A protein surface made of an exposed β-strand and its flanking helices poses a double chemical problem. The strand's backbone needs hydrogen-bond partners once water is displaced, while the side chains around it need neighbors of matching shape and polarity. Here that surface belongs to the N-acetylglucosaminyl-diphospho-decaprenol L-rhamnosyltransferase of Bacteroides cellulosilyticus.

Target segment: MDVSIIIVNYNTCDLTLQCLASIYEKTKGVSFEIIVVDNASLDNSVEYIKMEFPQVTCIENSINVGFGKANNQAVKICEGKYLFF

Starting minibinder, 94 residues: QTRLRIRVQASRDDDDTFEVEIEIEDEDTGDPLTIVIFFAPSDAPIEIDIEMETDDGEELEIKVTRTPLPDGSAAIMVRIRFGGHDEFYFYFLH

Predicted starting complex, target first:
Amino acid sequence: MDVSIIIVNYNTCDLTLQCLASIYEKTKGVSFEIIVVDNASLDNSVEYIKMEFPQVTCIENSINVGFGKANNQAVKICEGKYLFF
Amino acid sequence: QTRLRIRVQASRDDDDTFEVEIEIEDEDTGDPLTIVIFFAPSDAPIEIDIEMETDDGEELEIKVTRTPLPDGSAAIMVRIRFGGHDEFYFYFLH
């Protein structure tokens, strides 16, 4: 895996969807994975992200845990090479 | 008119990956979107291009490049274009 991309989403559904769409459209010649961490959004982000991008791994937090913890959650599931416990 | 606060950071991690963090905050709502890009160790240059449009039609373009250097370090460039204005961030990481 050449690139791992983590998107931490909080009430930014439309921007997140556009971000995802553009990465898939524009990224060529490299392998990549995308992980979305939703920090308990209230705008139905998770439902729309899963519907439009079912290939994306989505981590759903029950409360907003801040960036640092959300980022660490995503790194733990990246291709095993960058696990934090 | 949408106003954005954008912060960029880049670093080399303990496992020799390069990390670029881009925080995008709507100044009116305070709602954040954060994008973190991890580049695995590689001799190949890599470019990631991201494009978004705000509710009022302003285009946000983000380009991130990681260019390996001969001494094992890397050059990271982040270009952010918003509202017709370009900002560039350059990092040389050992």

All structures here are computed, and calculation rather than experiment decides whether a mutation strengthens, weakens or maintains binding.

The binder's third strand pairs with the target backbone at S4, I6 and V8, and its fourth strand runs along the target helix bearing Q18, C19, S22 and K26. Each mutant is made from, and compared with, the best binder so far, called the baseline.

T34Q/A40R is predicted to be neutral. On the third strand, glutamine keeps threonine's backbone hydrogen bond to target V8 and its contacts with V8 and F67. In the following loop, arginine keeps alanine's backbone bond to target D2. Such bonds need no particular side chain, which may explain the tolerance. Neither mutation is kept.

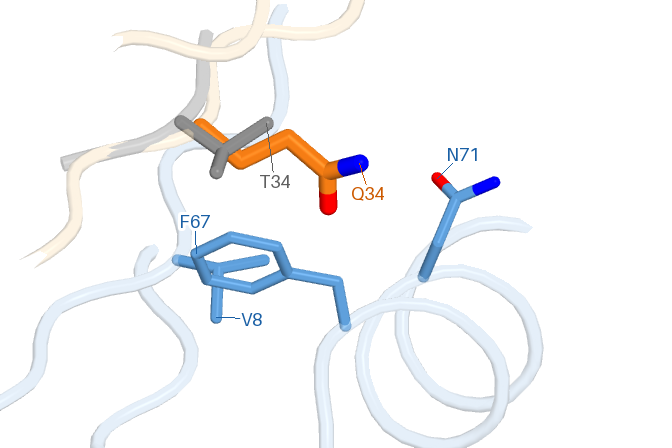
T34Q beside target V8, F67 and N71, with the old side chain gray, the new one orange and target residues blue. Throughout, dashed lines are the polar contacts of just the one model drawn; only those that persist from model to model count as bonds in the text.

With L33N/I46V, predicted binding is weaker. Binder L33, on the third strand, lies against target T12 and L15, whereas asparagine offers only a hydrogen bond to T12. On the fourth strand, the shorter V46 still reaches target V30 but loses V3. Both mutations remove nonpolar contact, so either could be responsible.

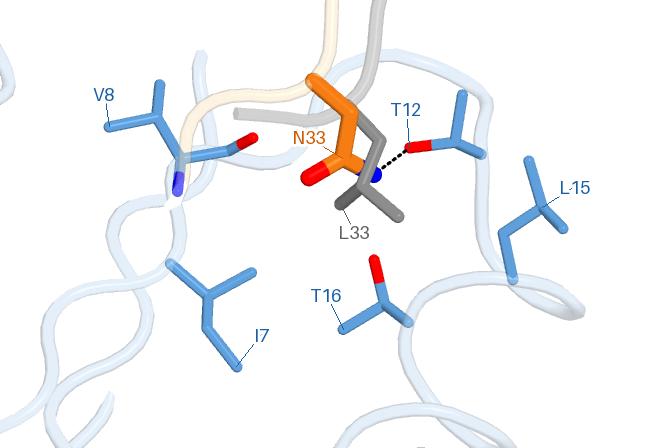
L33N among target I7, V8, T12, L15 and T16.

I50S/E53Q is predicted to diminish binding. Binder I50 rests against C19 and I23 of the target helix, and serine trades these contacts for a hydrogen bond to target S22. Farther along the fourth strand, position 53 keeps its backbone bond to target Q18. Lost hydrophobic contact is a plausible cost, although the pair does not isolate it.

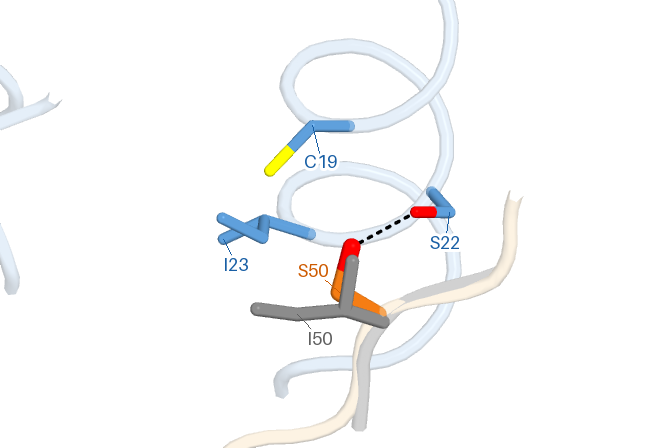
I50S facing target C19, S22 and I23.

E19Q/F38A leaves predicted binding about the same. On the third strand, alanine preserves the backbone bond to target S4 but gives up the ring's contacts with I6 and V75, meeting target F84 instead. On the second strand, binder E19 only grazes target N71, while Q19 lies against target F85. Gains may offset losses, and the baseline stays.

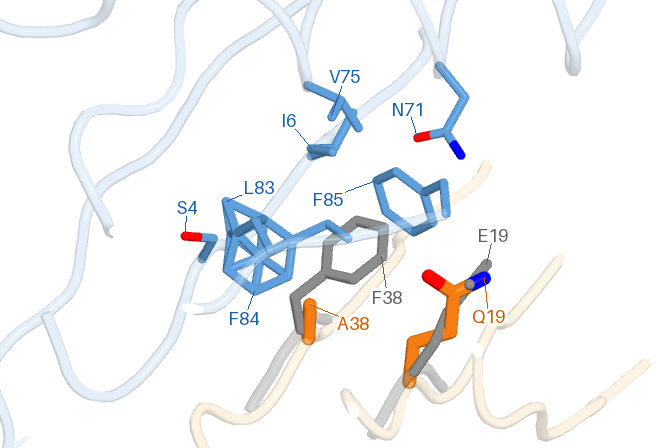
F38A and E19Q with target S4, I6, N71, V75, F84 and F85.

I48S/I50W is predicted to be strongly deleterious. Serine leaves target V3, which binder I48 touches, and hydrogen-bonds to target T27. Tryptophan also bonds to T27 and contacts target I5, S22 and I23, but loses C19. Binder I37, F39 and D49 lose contacts too, suggesting that a small polar residue and a bulky ring together disturb the fit of both strands.

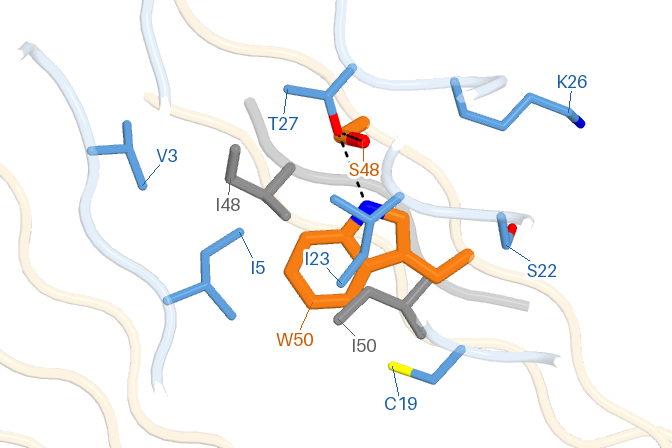
I50W and I48S with target V3, I5, C19, S22, I23 and T27.

For F39V/I48N, predicted binding is far weaker. In the baseline, binder F39 and I48 converge on target V3 from adjacent strands. The mutant cannot be placed reliably on the target, so its contacts are unknown. Shrinking one side chain and making the other polar may dismantle this hydrophobic cluster.

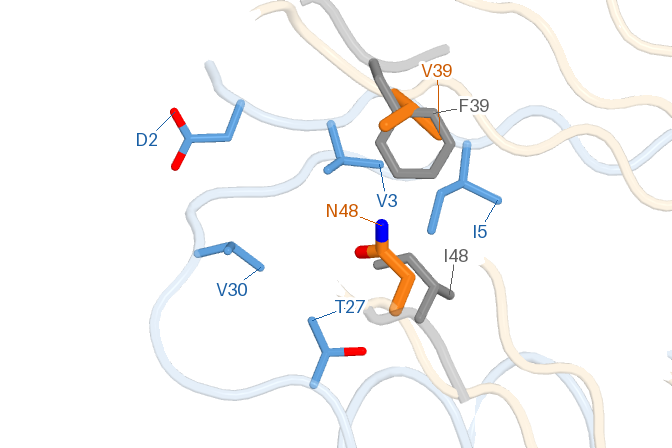
I48N and F39V laid onto the baseline's pose, near target D2, V3, I5, T27 and V30.

E19I/I46L is predicted to be neutral and is not retained. Isoleucine at 19 replaces a marginal approach to target N71 with no lasting contact. Leucine at 46 keeps target V30 and loses V3, while binder I48 gains target I5. The contact between position 46 and V3 therefore appears dispensable in this setting.

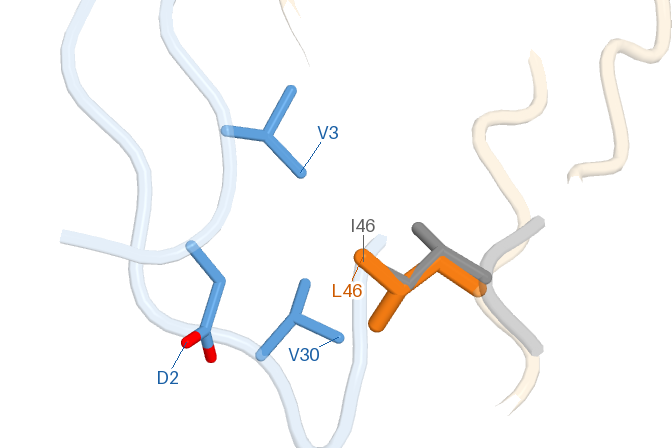
I46L near target D2, V3 and V30.

D31Y/T34V is predicted to diminish binding. Binder D31 skims the target loop from Y10 to T12, where tyrosine finds no stable partner. Valine loses threonine's hold on target V8 and F67, and the binder shifts so that its I35 takes over those contacts, backbone bond included, and abandons target C19. The strand seems to slip out of register, though which mutation causes this is unclear.

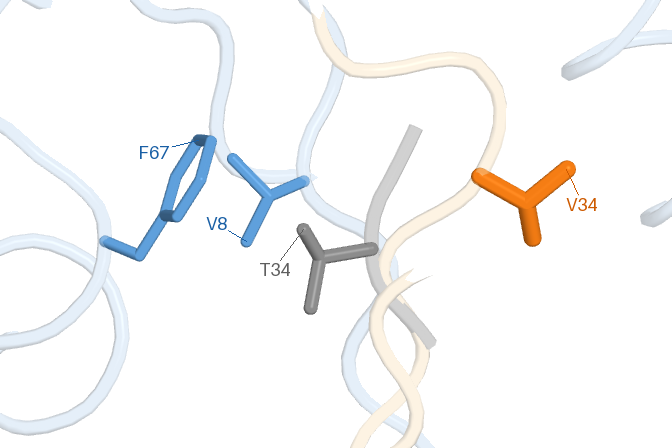
T34V beside target V8 and F67.

T17F/A40L makes little difference to predicted binding. On the second strand, phenylalanine loses threonine's contact with target Y82. Leucine in the loop keeps the backbone bond to target D2 and adds contact with M1. Larger hydrophobic groups bring no evident net gain here, and the starting design remains the baseline.

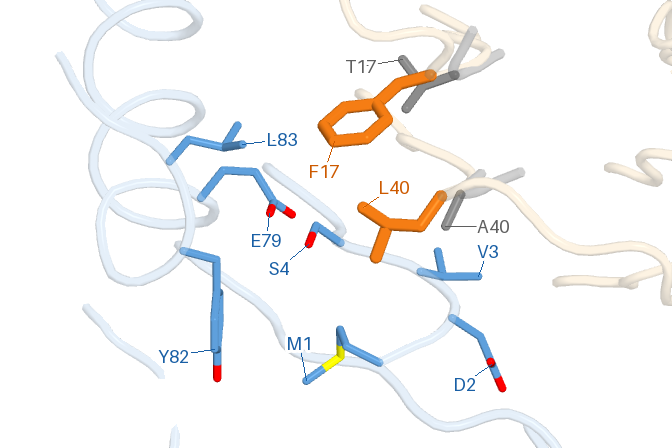
A40L and T17F with target M1, D2, V3, S4, E79, Y82 and L83.

P32G/T34Q is predicted to boost binding. Binder P32 leans on target Y10, but proline has no amide hydrogen to donate. Glycine has one, allows more backbone conformations, and forms a backbone hydrogen bond with Y10 that extends the strand pairing. Binder Q34 retains target V8 and F67, while binder D31 gains a hydrogen bond to target N11 and binder E23 reaches F67. Since T34Q also occurs in a neutral pair, glycine is the likelier contributor, though it is not tested alone. Both mutations enter the baseline.

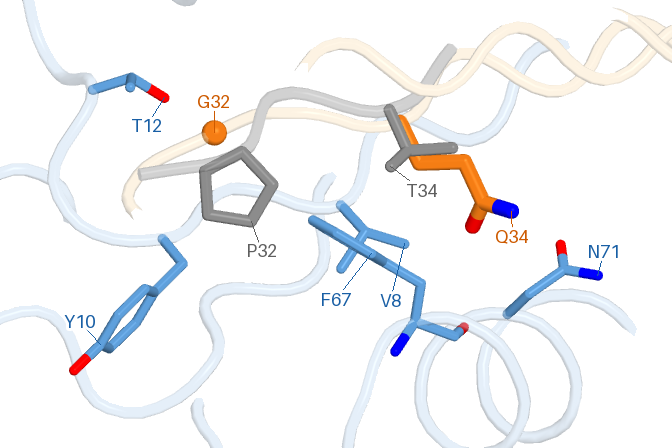
T34Q and P32G with target V8, Y10, T12, F67 and N71.

Against this new baseline, L33M/A44E is predicted to be neutral. Methionine keeps leucine's contact with target L15 and extends to C19, while loop position 44 has no persistent target partner as either alanine or glutamate. The extra reach yields no clear advantage in this pair, which is set aside.

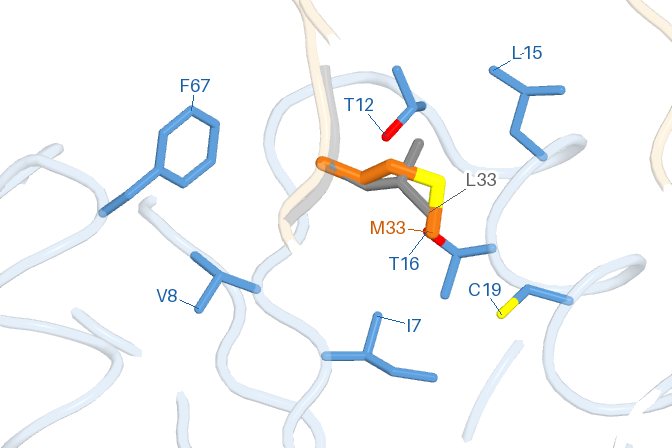
L33M among target I7, V8, T12, L15, T16, C19 and F67.

With L33M/V36T, predicted binding is stronger. The flexible methionine now touches target T16 and C19 as well as L15. Threonine, close to valine in shape and similarly suited to a strand, keeps the backbone bond to target I6 and adds a hydrogen bond to target N71. Comparison with the preceding mutant points to the new hydroxyl, perhaps in cooperation with methionine. Both mutations are carried forward.

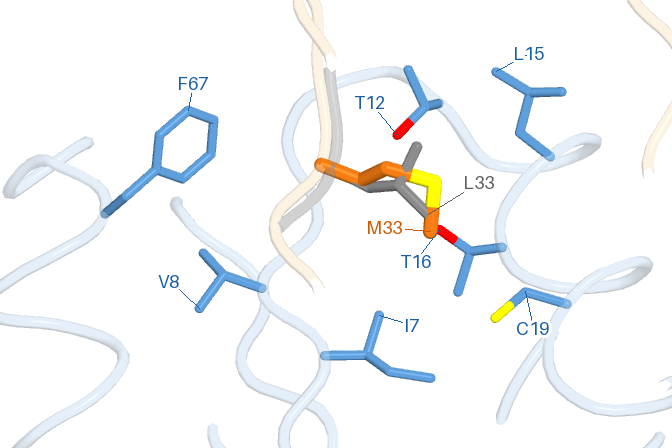
L33M with target L15, T16 and C19, and nearby I7, V8, T12 and F67.

D31W/D55G is predicted to be deleterious. Tryptophan spreads over target N11, T12 and L15 but forfeits aspartate's hydrogen bond to N11. Glycine at loop position 55 removes a negative charge near target D14, which ought to relieve repulsion. The lost hydrogen bond or a looser loop may outweigh these apparent gains.

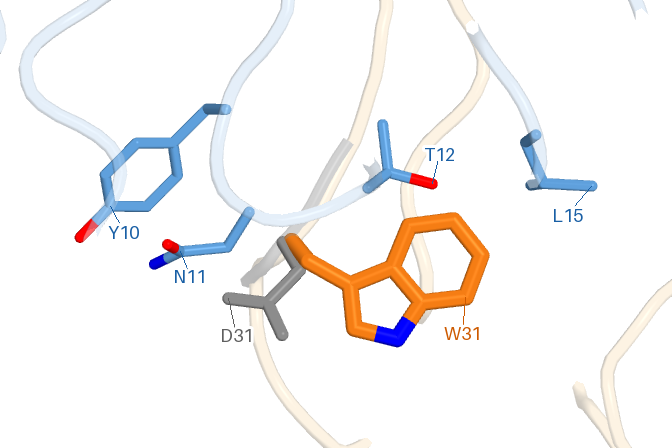
D31W beside target Y10, N11, T12 and L15.

Predicted binding is essentially unchanged by D49P/I50M, so the baseline stands. Proline preserves aspartate's backbone bond to target S22 and contact with K26, and adds T27. Methionine covers target C19 and I23 as isoleucine does. Serine and tryptophan at 50 both lose C19, so a medium-sized nonpolar side chain seems to fit this spot.

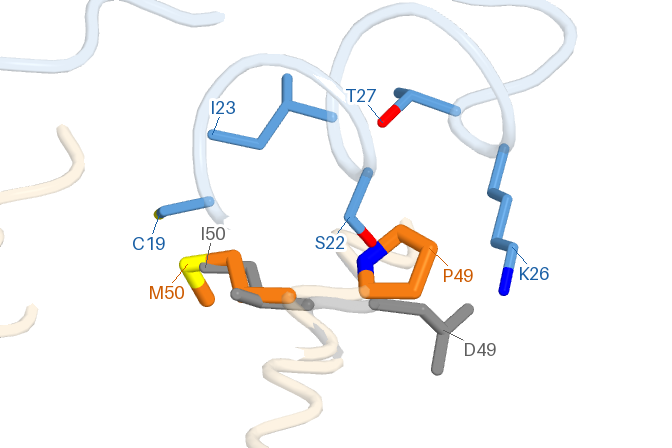
D49P and I50M along target C19, S22, I23, K26 and T27.

M33G/I48L is predicted to diminish binding. Glycine has no side chain to replace methionine against target L15, T16 and C19, and leucine at 48 contacts target T27 in place of V3. Binder I35 and I37 also lose target C19 and I5, respectively. Thinner hydrophobic packing is the probable cause, with either mutation potentially contributing.

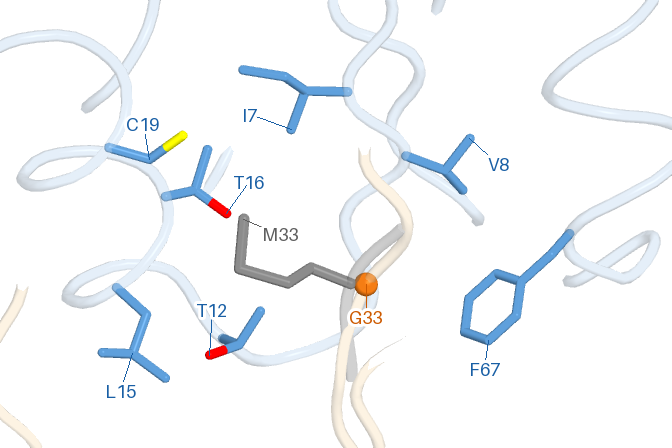
M33G among target I7, V8, T12, L15, T16, C19 and F67.

For D15P/F38L, predicted binding is weaker. In this baseline, binder F38 contacts target S4, I6, V75 and K81, whereas leucine keeps only S4, including the backbone bond. Binder D15, in a loop, brushes target Y82 and F84, and proline makes no consistent contact. Losing the ring may matter, yet F38A belongs to a neutral pair on the earlier baseline. Proline's constraint on the loop is another possibility, and the contacts do not settle the question.

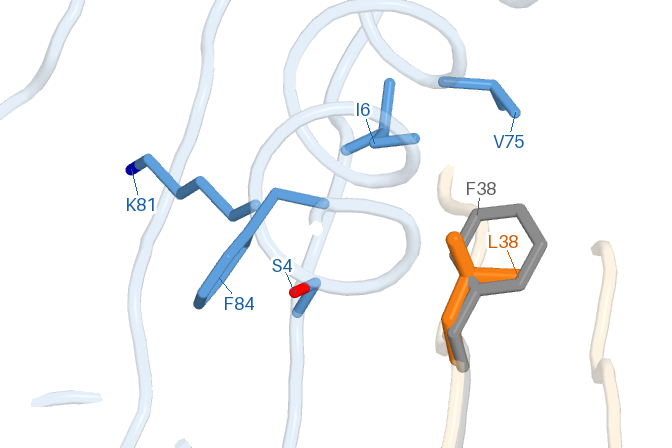
F38L with target S4, I6, V75, K81 and F84.

The best design overall is P32G/L33M/T34Q/V36T. Its interface is modelled with confidence, and its predicted binding is far stronger than that of the starting binder.

Final sequence: QTRLRIRVQASRDDDDTFEVEIEIEDEDTGDGMQITIFFAPSDAPIEIDIEMETDDGEELEIKVTRTPLPDGSAAIMVRIRFGGHDEFYFYFLH

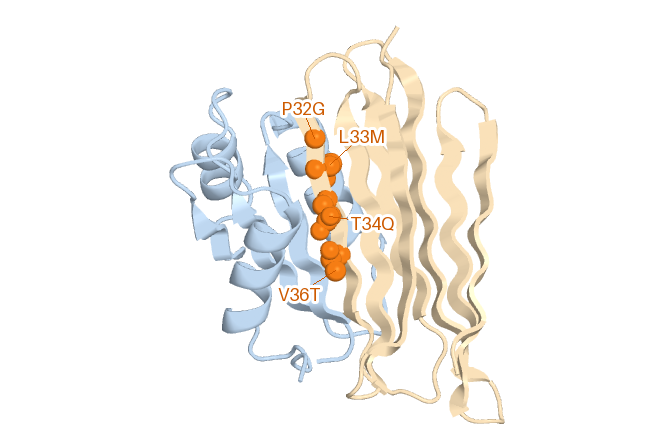
The final complex, with the target pale blue, the binder pale orange and side chains that differ from the start as orange spheres.

For this target, the predictions favor a binder whose positions 32, 34, 36, 38 and 40 pair in register with the backbone of target Y10, V8, I6, S4 and D2. The preferred combination has aspartate at 31 to bond with target N11, glycine at 32, glutamine at 34 beside target F67, and threonine at 36 to bond with target N71. Phenylalanine is the cautious choice at 38, while position 40 accepts small, charged or hydrophobic residues.

Beside this strand, the predictions favor nonpolar side chains: methionine at 33 against target L15, T16 and C19, phenylalanine at 39 and isoleucine at 48 around target V3, and isoleucine or methionine at 50 against target C19 and I23. Because the mutations come in pairs, individual rules remain inferences. They argue against small or polar residues in these hydrophobic positions, bulky aromatics at 31 or 50, and any change that shifts the strand's register.